# Shaping a minibinder against the ferric uptake regulation protein

The target was the ferric uptake regulation protein from Pseudomonadota, a regulator of bacterial iron homeostasis.

Target sequence: MPKTNVITPFKKASHAHQQCSDAALSVAEDTCNSRGVRLTKLRRRVLELVWSSHEPVKAYDILDILRDEHSGSAPPTVYRALEFLQEEGMVHKIESLNAYVGCGAPDHNYASQFLICQSCGAVAEMNDTEIRNLIANKAAGMGFKIDKEIIEVKGICSQCSDKPG

Starting minibinder, 83 residues long: SYEFFKKFGGDEDEVIELYNRARELIDQIKEARRNGASEAEIHELEWNYDVVMLDLYSIFKKHGRLAEYNAIDDEYEEVVEEQ

Predicted structure:
């Protein structure tokens, strides 16, 4: 579905968040099965925790929850699970926040653009080919070979800009 | 075999230790099921196995040897996937 510029829009407060989380986990299970990799209980649990919040989730928040469930949990466990999930395209790291969001389109292997609301912390994901192509063309004109692309834009979402204060 | 664990760029001792821990956990899961251990006890052992396998995955991936990791993971899939 890489023809539009919006992968994950900003969510409304009345959004049925559990349904989005359940759908994302089902897609992740199907994707792992088709690739011949295992979405183990640990990896699935970390993905659940990333999807459990409307806001980007920090690794230490995940660790705190896992320690309540499995007292021996350690920081490397969480980071290695997140590394797996990033590699498989199931989560994105928001570099400017040092936090993670679920990927709305796990089958896509694109550099995405993120819009981050500074008021409520909500994140929207875009896959705008015009932006990606413009950067690629400008870089090529300079003889620059792109290795990694991170596009994060901070602003105010429509819900927050409509609020009376 | 120990030849399997060669050429990990200095990670060889860690790979061997993690592999042995994974095998020990598999044996513990099998014994716990034979002895009728609670679901909570079995789930904790399975979780610990997942932690070890995640550490192995990371090292095998670092060295470009995921096919060998998948072979290890497949060997014990039946034990840890049973409900």

The site was mostly helical, mixing the target's basic Arg38, Lys41, Arg43 and Arg80 with its hydrophobic Leu42 and Phe84. The binder faced it with its second and third helices.

All structures and binding outcomes here came from computation rather than experiment. Each variant carried substitutions in the binder and was compared with its parent, the best design up to that point.

## 1. Glu44 to His and Val51 to His

On the binder's second helix, Glu44 hydrogen-bonded to target His70, while Val51 rested against target Leu42 and Thr77. After these substitutions, the binder was predicted to lose affinity. No reliable bound arrangement emerged. A larger, polar ring may have fitted poorly in valine's place, though either change could have been responsible.

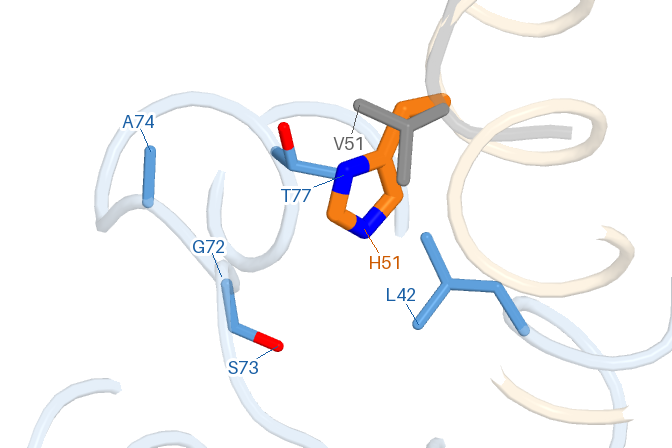
Val51 to His near target Leu42 and Thr77, with the old side chain gray, the new one orange and target residues blue. Only one of the repeated predictions is pictured each time, with dashes for its possible hydrogen bonds; some don't hold up in repeat predictions, and the text doesn't count them.

## 2. Glu44 to His and Trp47 to Ile

Binder Trp47 lay against target Leu42, Arg45, Leu66 and His70, the last also a partner of binder Glu44. This variant's predicted affinity sank below the parent's. Its placement was uncertain, but isoleucine probably could not cover the surface that tryptophan's broad ring had spanned.

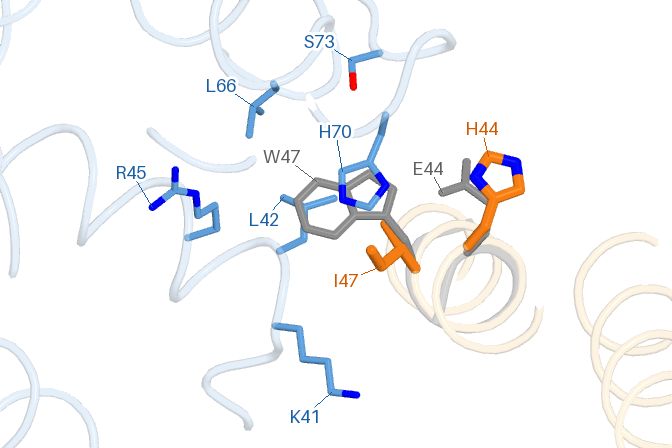
Trp47 to Ile and Glu44 to His, overlaid on the parent's pose near target Leu42, Arg45, Leu66 and His70.

## 3. Glu44 to Asp and Leu54 to Arg

Binder Glu44 reached target His70, and Leu54, further along the helix, sat among target Leu42, Arg43, Arg80 and Ala81. Modelled recognition of the target was poorer than in the parent. The complex was left unresolved. Placing an arginine between target arginines plausibly caused repulsion, and the shorter aspartate may have added to the cost.

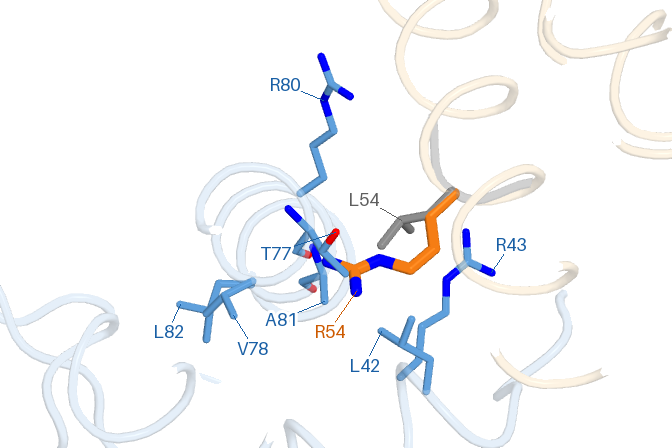
Leu54 to Arg, superimposed on the parent's pose beside target Leu42, Arg43 and Arg80.

## 4. Leu54 to Thr and Lys61 to Tyr

Binder Leu54 occupied the patch around target Leu42 and Ala81, while Lys61 formed a salt bridge with target Glu87. With both replaced, a loss in affinity was expected. No dependable structure showed why, although threonine offers less packing surface and tyrosine cannot supply lysine's charge.

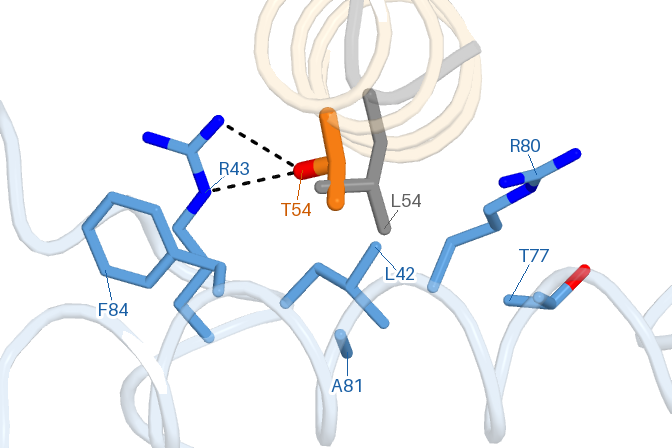
Leu54 to Thr among target Leu42, Arg43, Arg80 and Ala81.

## 5. Asp73 to His and Glu81 to Lys

On the binder's third helix, Asp73 made a salt bridge with target Arg38, which binder Glu81 only grazed. Computed affinity fell below the parent's. The binder could not be placed with confidence, perhaps because removing acids and adding a lysine made this helix less hospitable to the arginine.

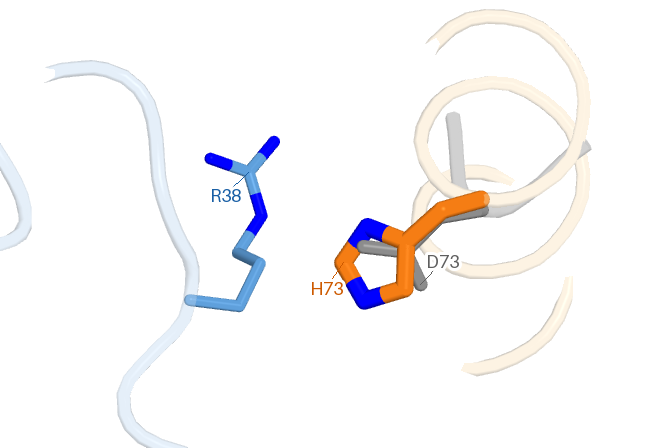
Asp73 to His beside target Arg38.

## 6. Ser58 to Arg and Glu77 to Leu

Binder Ser58, on the second helix, touched target Arg80, and Glu77, on the third, leaned on target Arg38. Predicted recognition improved, and this variant became the parent.

Leu77 kept the contact with target Arg38, whose hydrocarbon stem can suit a nonpolar neighbour. Arg58 sat near the like charge of target Arg80, which hardly explained a gain. The benefit may have arisen elsewhere: binder Tyr57 and Lys61 gained polar contacts with target Glu88, and binder Asn70 hydrogen-bonded to the backbone of target Gly36.

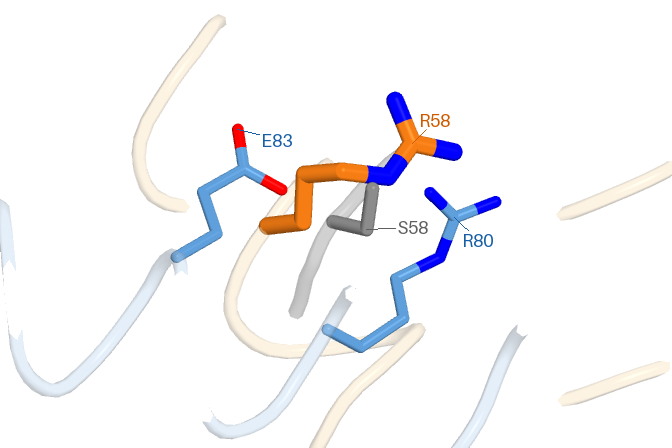
Ser58 to Arg near target Arg80 and Glu83.

## 7. Asp55 to Lys and Asn70 to Ser

Binder Asp55 formed a salt bridge with target Arg80, and Asn70 bonded to the target backbone at Gly36. After the substitutions, the binder showed a large predicted loss in affinity. No convincing complex emerged. The charge reversal probably turned attraction into repulsion, while serine may have been too short to reach the backbone.

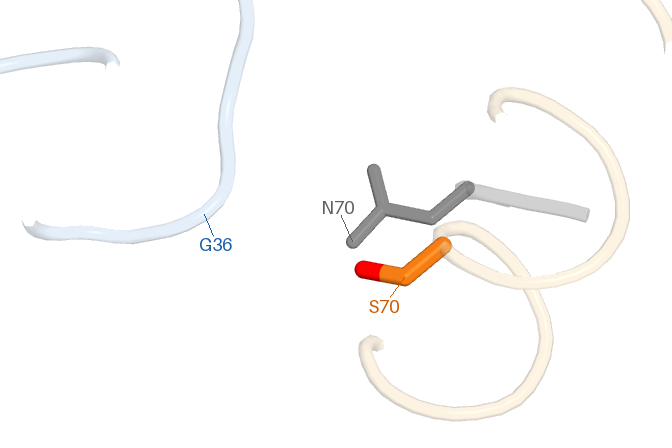
Asn70 to Ser, laid over the parent's pose near target Gly36.

## 8. Asp55 to Trp and Leu77 to Trp

In the parent, Asp55 paired with target Arg80 and Leu77 lay along target Arg38. This variant's expected affinity dropped far below the parent's. Its contacts could not be established. Losing the acid at position 55 again seemed a likely cause, though the bulky rings might also have crowded the interface.

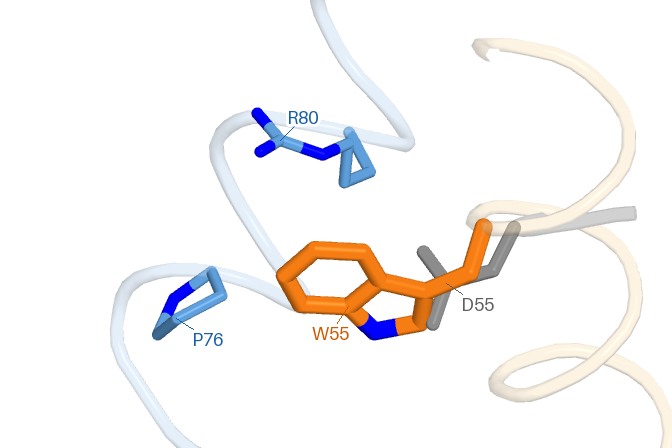
Asp55 to Trp beside target Pro76 and Arg80.

## 9. Tyr76 to Leu and Leu77 to Phe

These neighbours on the binder's third helix both pressed against target Arg38. Recognition was predicted to be poorer than in the parent. Phe77 maintained its contact, but Leu76 found no stable partner. Although some contacts formed elsewhere, the binder lost its bonds from Lys61 to target Glu88 and from Asn70 to target Gly36. The tyrosine ring may have helped to seat this helix.

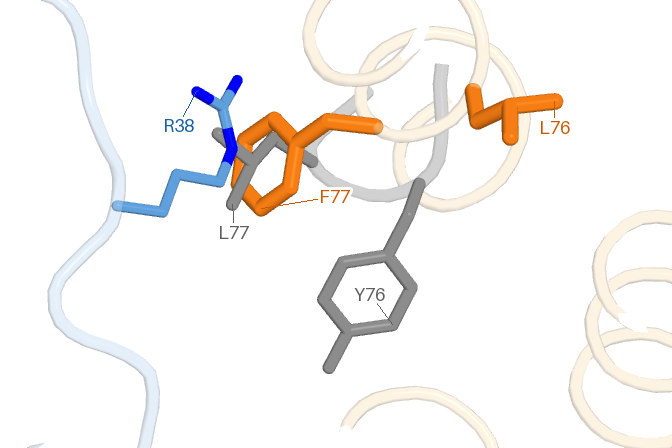
Leu77 to Phe and Tyr76 to Leu around target Arg38, with the parent laid onto the new pose.

## 10. Glu44 to Asp and Asp73 to Lys

Binder Glu44 held a hydrogen bond to target His70, and Asp73 a salt bridge to target Arg38. The substitutions brought a steep loss in modelled affinity. No trustworthy pose remained. As with the earlier histidine at position 73, target Arg38 was deprived of an acidic partner, and lysine probably repelled it as well.

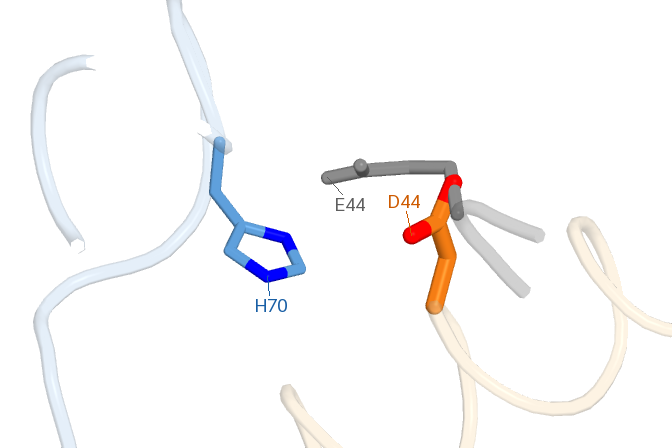
Glu44 to Asp next to target His70.

## 11. His43 to Asp and Lys61 to Met

Toward opposite ends of the binder's second helix, His43 brushed target Lys41 and His70, while Lys61 formed salt bridges with target Glu87 and Glu88. Predicted affinity rose above the parent's, and both substitutions were carried forward.

Asp43 took over from binder Glu46 in pairing with target Lys41, and Met61 rested on target Glu87. Binder Asp50 gained bonds to target Thr40 and Arg43, and binder Leu54 reached target Phe84. Together these gains apparently outweighed the lost salt bridges, though neither substitution could be credited alone.

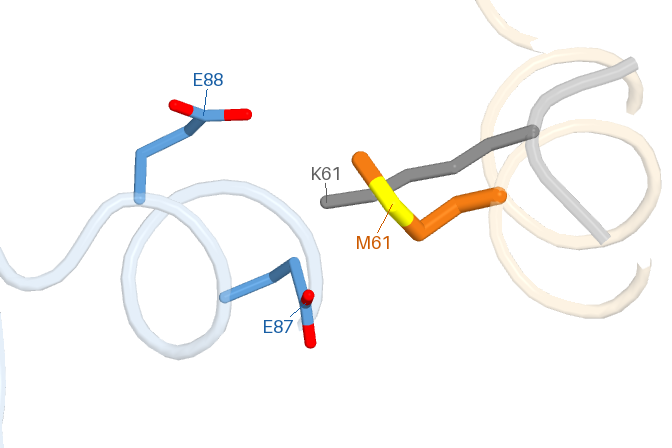
Lys61 to Met beside target Glu87 and Glu88.

## 12. Leu54 to Ile and Leu77 to Met

Binder Leu54 now touched target Leu42, Arg43, Arg80, Ala81 and Phe84, while Leu77 met target Arg38. Computed recognition was far poorer than in the parent. Met77 preserved its contact, but Ile54 missed target Arg43 and Phe84, and binder Asp50 lost its bonds to target Thr40 and Arg43. Isoleucine branches closer to the backbone than leucine, which may have made it a poor shape for reaching that arginine.

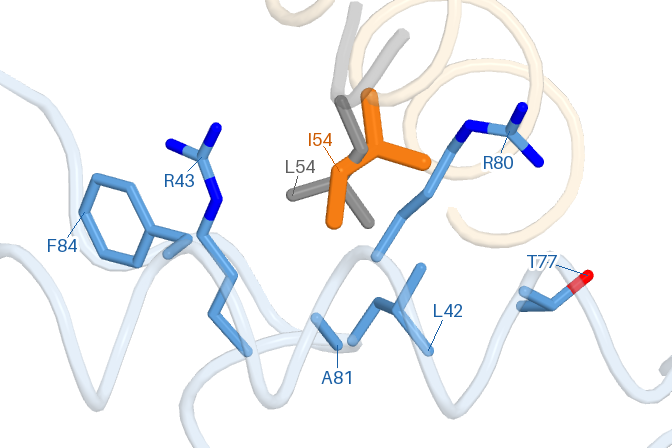
Leu54 to Ile among target Leu42, Arg43, Arg80 and Phe84.

## 13. Glu44 to Gln and Met53 to Trp

On the binder's second helix, Glu44 bonded to target His70, and Met53 made only glancing contact with target Arg43. After these substitutions, affinity was predicted to fall sharply. The bound geometry was uncertain. Glutamine can still hydrogen-bond, so the missing charge or tryptophan's bulk may have been the problem.

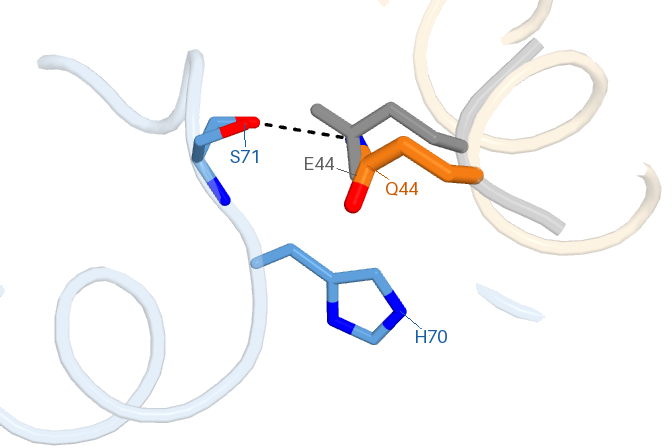
Glu44 to Gln near target His70 and Ser71.

## 14. Met61 to Tyr and Leu77 to Phe

Binder Met61 sat against target Glu87, and Leu77 against target Arg38. This variant's modelled affinity sank far below the parent's. Both rings kept those contacts, and Tyr61 even added a hydrogen bond to target Glu87. However, binder Tyr57 lost touch with target Glu87, as did binder Tyr76 with target Arg38. The new rings may have displaced their neighbours, though the contacts did not fully explain so large a drop.

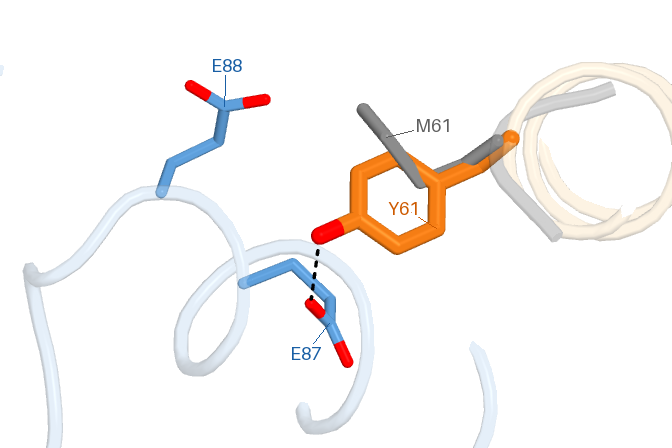
Met61 to Tyr beside target Glu87 and Glu88.

## 15. Leu54 to Glu and Leu66 to Lys

Binder Leu54 nestled in the patch that included target Leu42, Arg43 and Arg80, while Leu66, on the third helix, touched target Val37. Predicted recognition improved, making this variant the parent.

Glu54 still lay against target Leu42 and Arg43 and added a salt bridge to the latter. Lys66 hydrogen-bonded to the backbone of target Arg35. Binder Asp50 switched its salt bridge from target Arg43 to Arg38, and binder Glu46 regained target Lys41. Glutamate plausibly suited this spot by combining a stem for packing with a charge complementary to the arginines, though Lys66 may have contributed too.

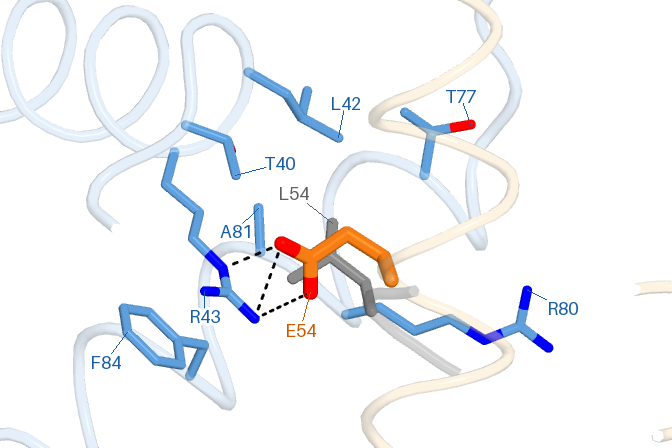
Leu54 to Glu among target Leu42, Arg43 and Arg80.

## 16. Tyr57 to Ser and Lys66 to Ile

Binder Tyr57 packed against target Phe84, and Lys66 bonded to the target backbone at Arg35. With these substitutions, a large loss in affinity was predicted. Ser57 only skimmed target Arg43, and Ile66 made no consistent contact. Serine presumably could not replace the aromatic packing, and isoleucine's side chain had no hydrogen bond to offer.

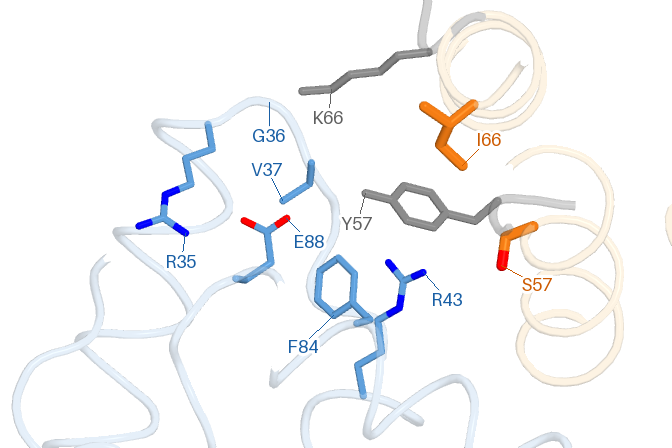
Tyr57 to Ser and Lys66 to Ile, with target Arg35, Arg43 and Phe84.

## 17. Glu46 to Leu and Asp50 to Gly

Binder Glu46 paired with target Lys41. A turn along the helix, Asp50 formed a salt bridge with target Arg38, touched target Thr40 and Leu42, and hydrogen-bonded to the target backbone at Lys41 and Leu42. Expected affinity fell far below the parent's. No clear binding mode survived. Removing both acids probably dismantled this network, and glycine may also have loosened the helix.

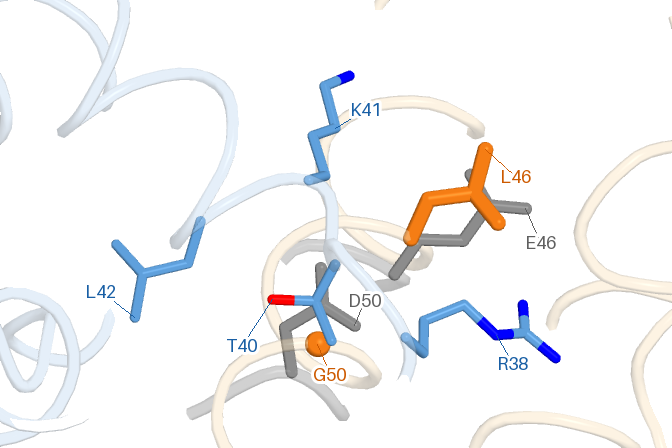
Asp50 to Gly and Glu46 to Leu near target Arg38, Thr40, Lys41 and Leu42.

## What this target wants from a binder

Variant 15 was the best design overall, predicted to bind far better than the start. It carried His43 to Asp, Leu54 to Glu, Ser58 to Arg, Lys61 to Met, Leu66 to Lys and Glu77 to Leu.

Final sequence: SYEFFKKFGGDEDEVIELYNRARELIDQIKEARRNGASEAEIDELEWNYDVVMEDLYRIFMKHGRKAEYNAIDDEYLEVVEEQ

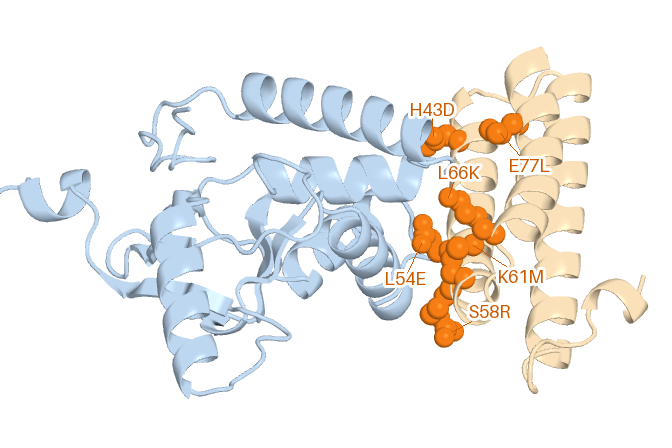
The whole final complex, with the target pale blue, the binder pale orange and side chains that differ from the start as orange spheres.

The predictions favored an acidic binder face: Asp43 and Glu46 for target Lys41, Asp50 and Asp73 for target Arg38, Glu54 for target Arg43, and Asp55 for target Arg80. Hydrogen bonds extended the interface, from binder Glu44 to target His70 and from binder Asp50, Lys66 and Asn70 to the target backbone.

For packing, they favored aromatic rings at binder positions 47, 57 and 76, against target Leu42, Phe84 and Arg38 respectively, supported by the binder's aliphatic Val51 and Leu77. The roles of binder Arg58 and Met61 remained unclear.

Because substitutions came in pairs, each preference was an inference. Still, the predictions argued against putting positive charges at binder positions 54, 55 or 73, shrinking the aromatic anchors, using threonine or isoleucine at 54, or adding rings at 61 or 77.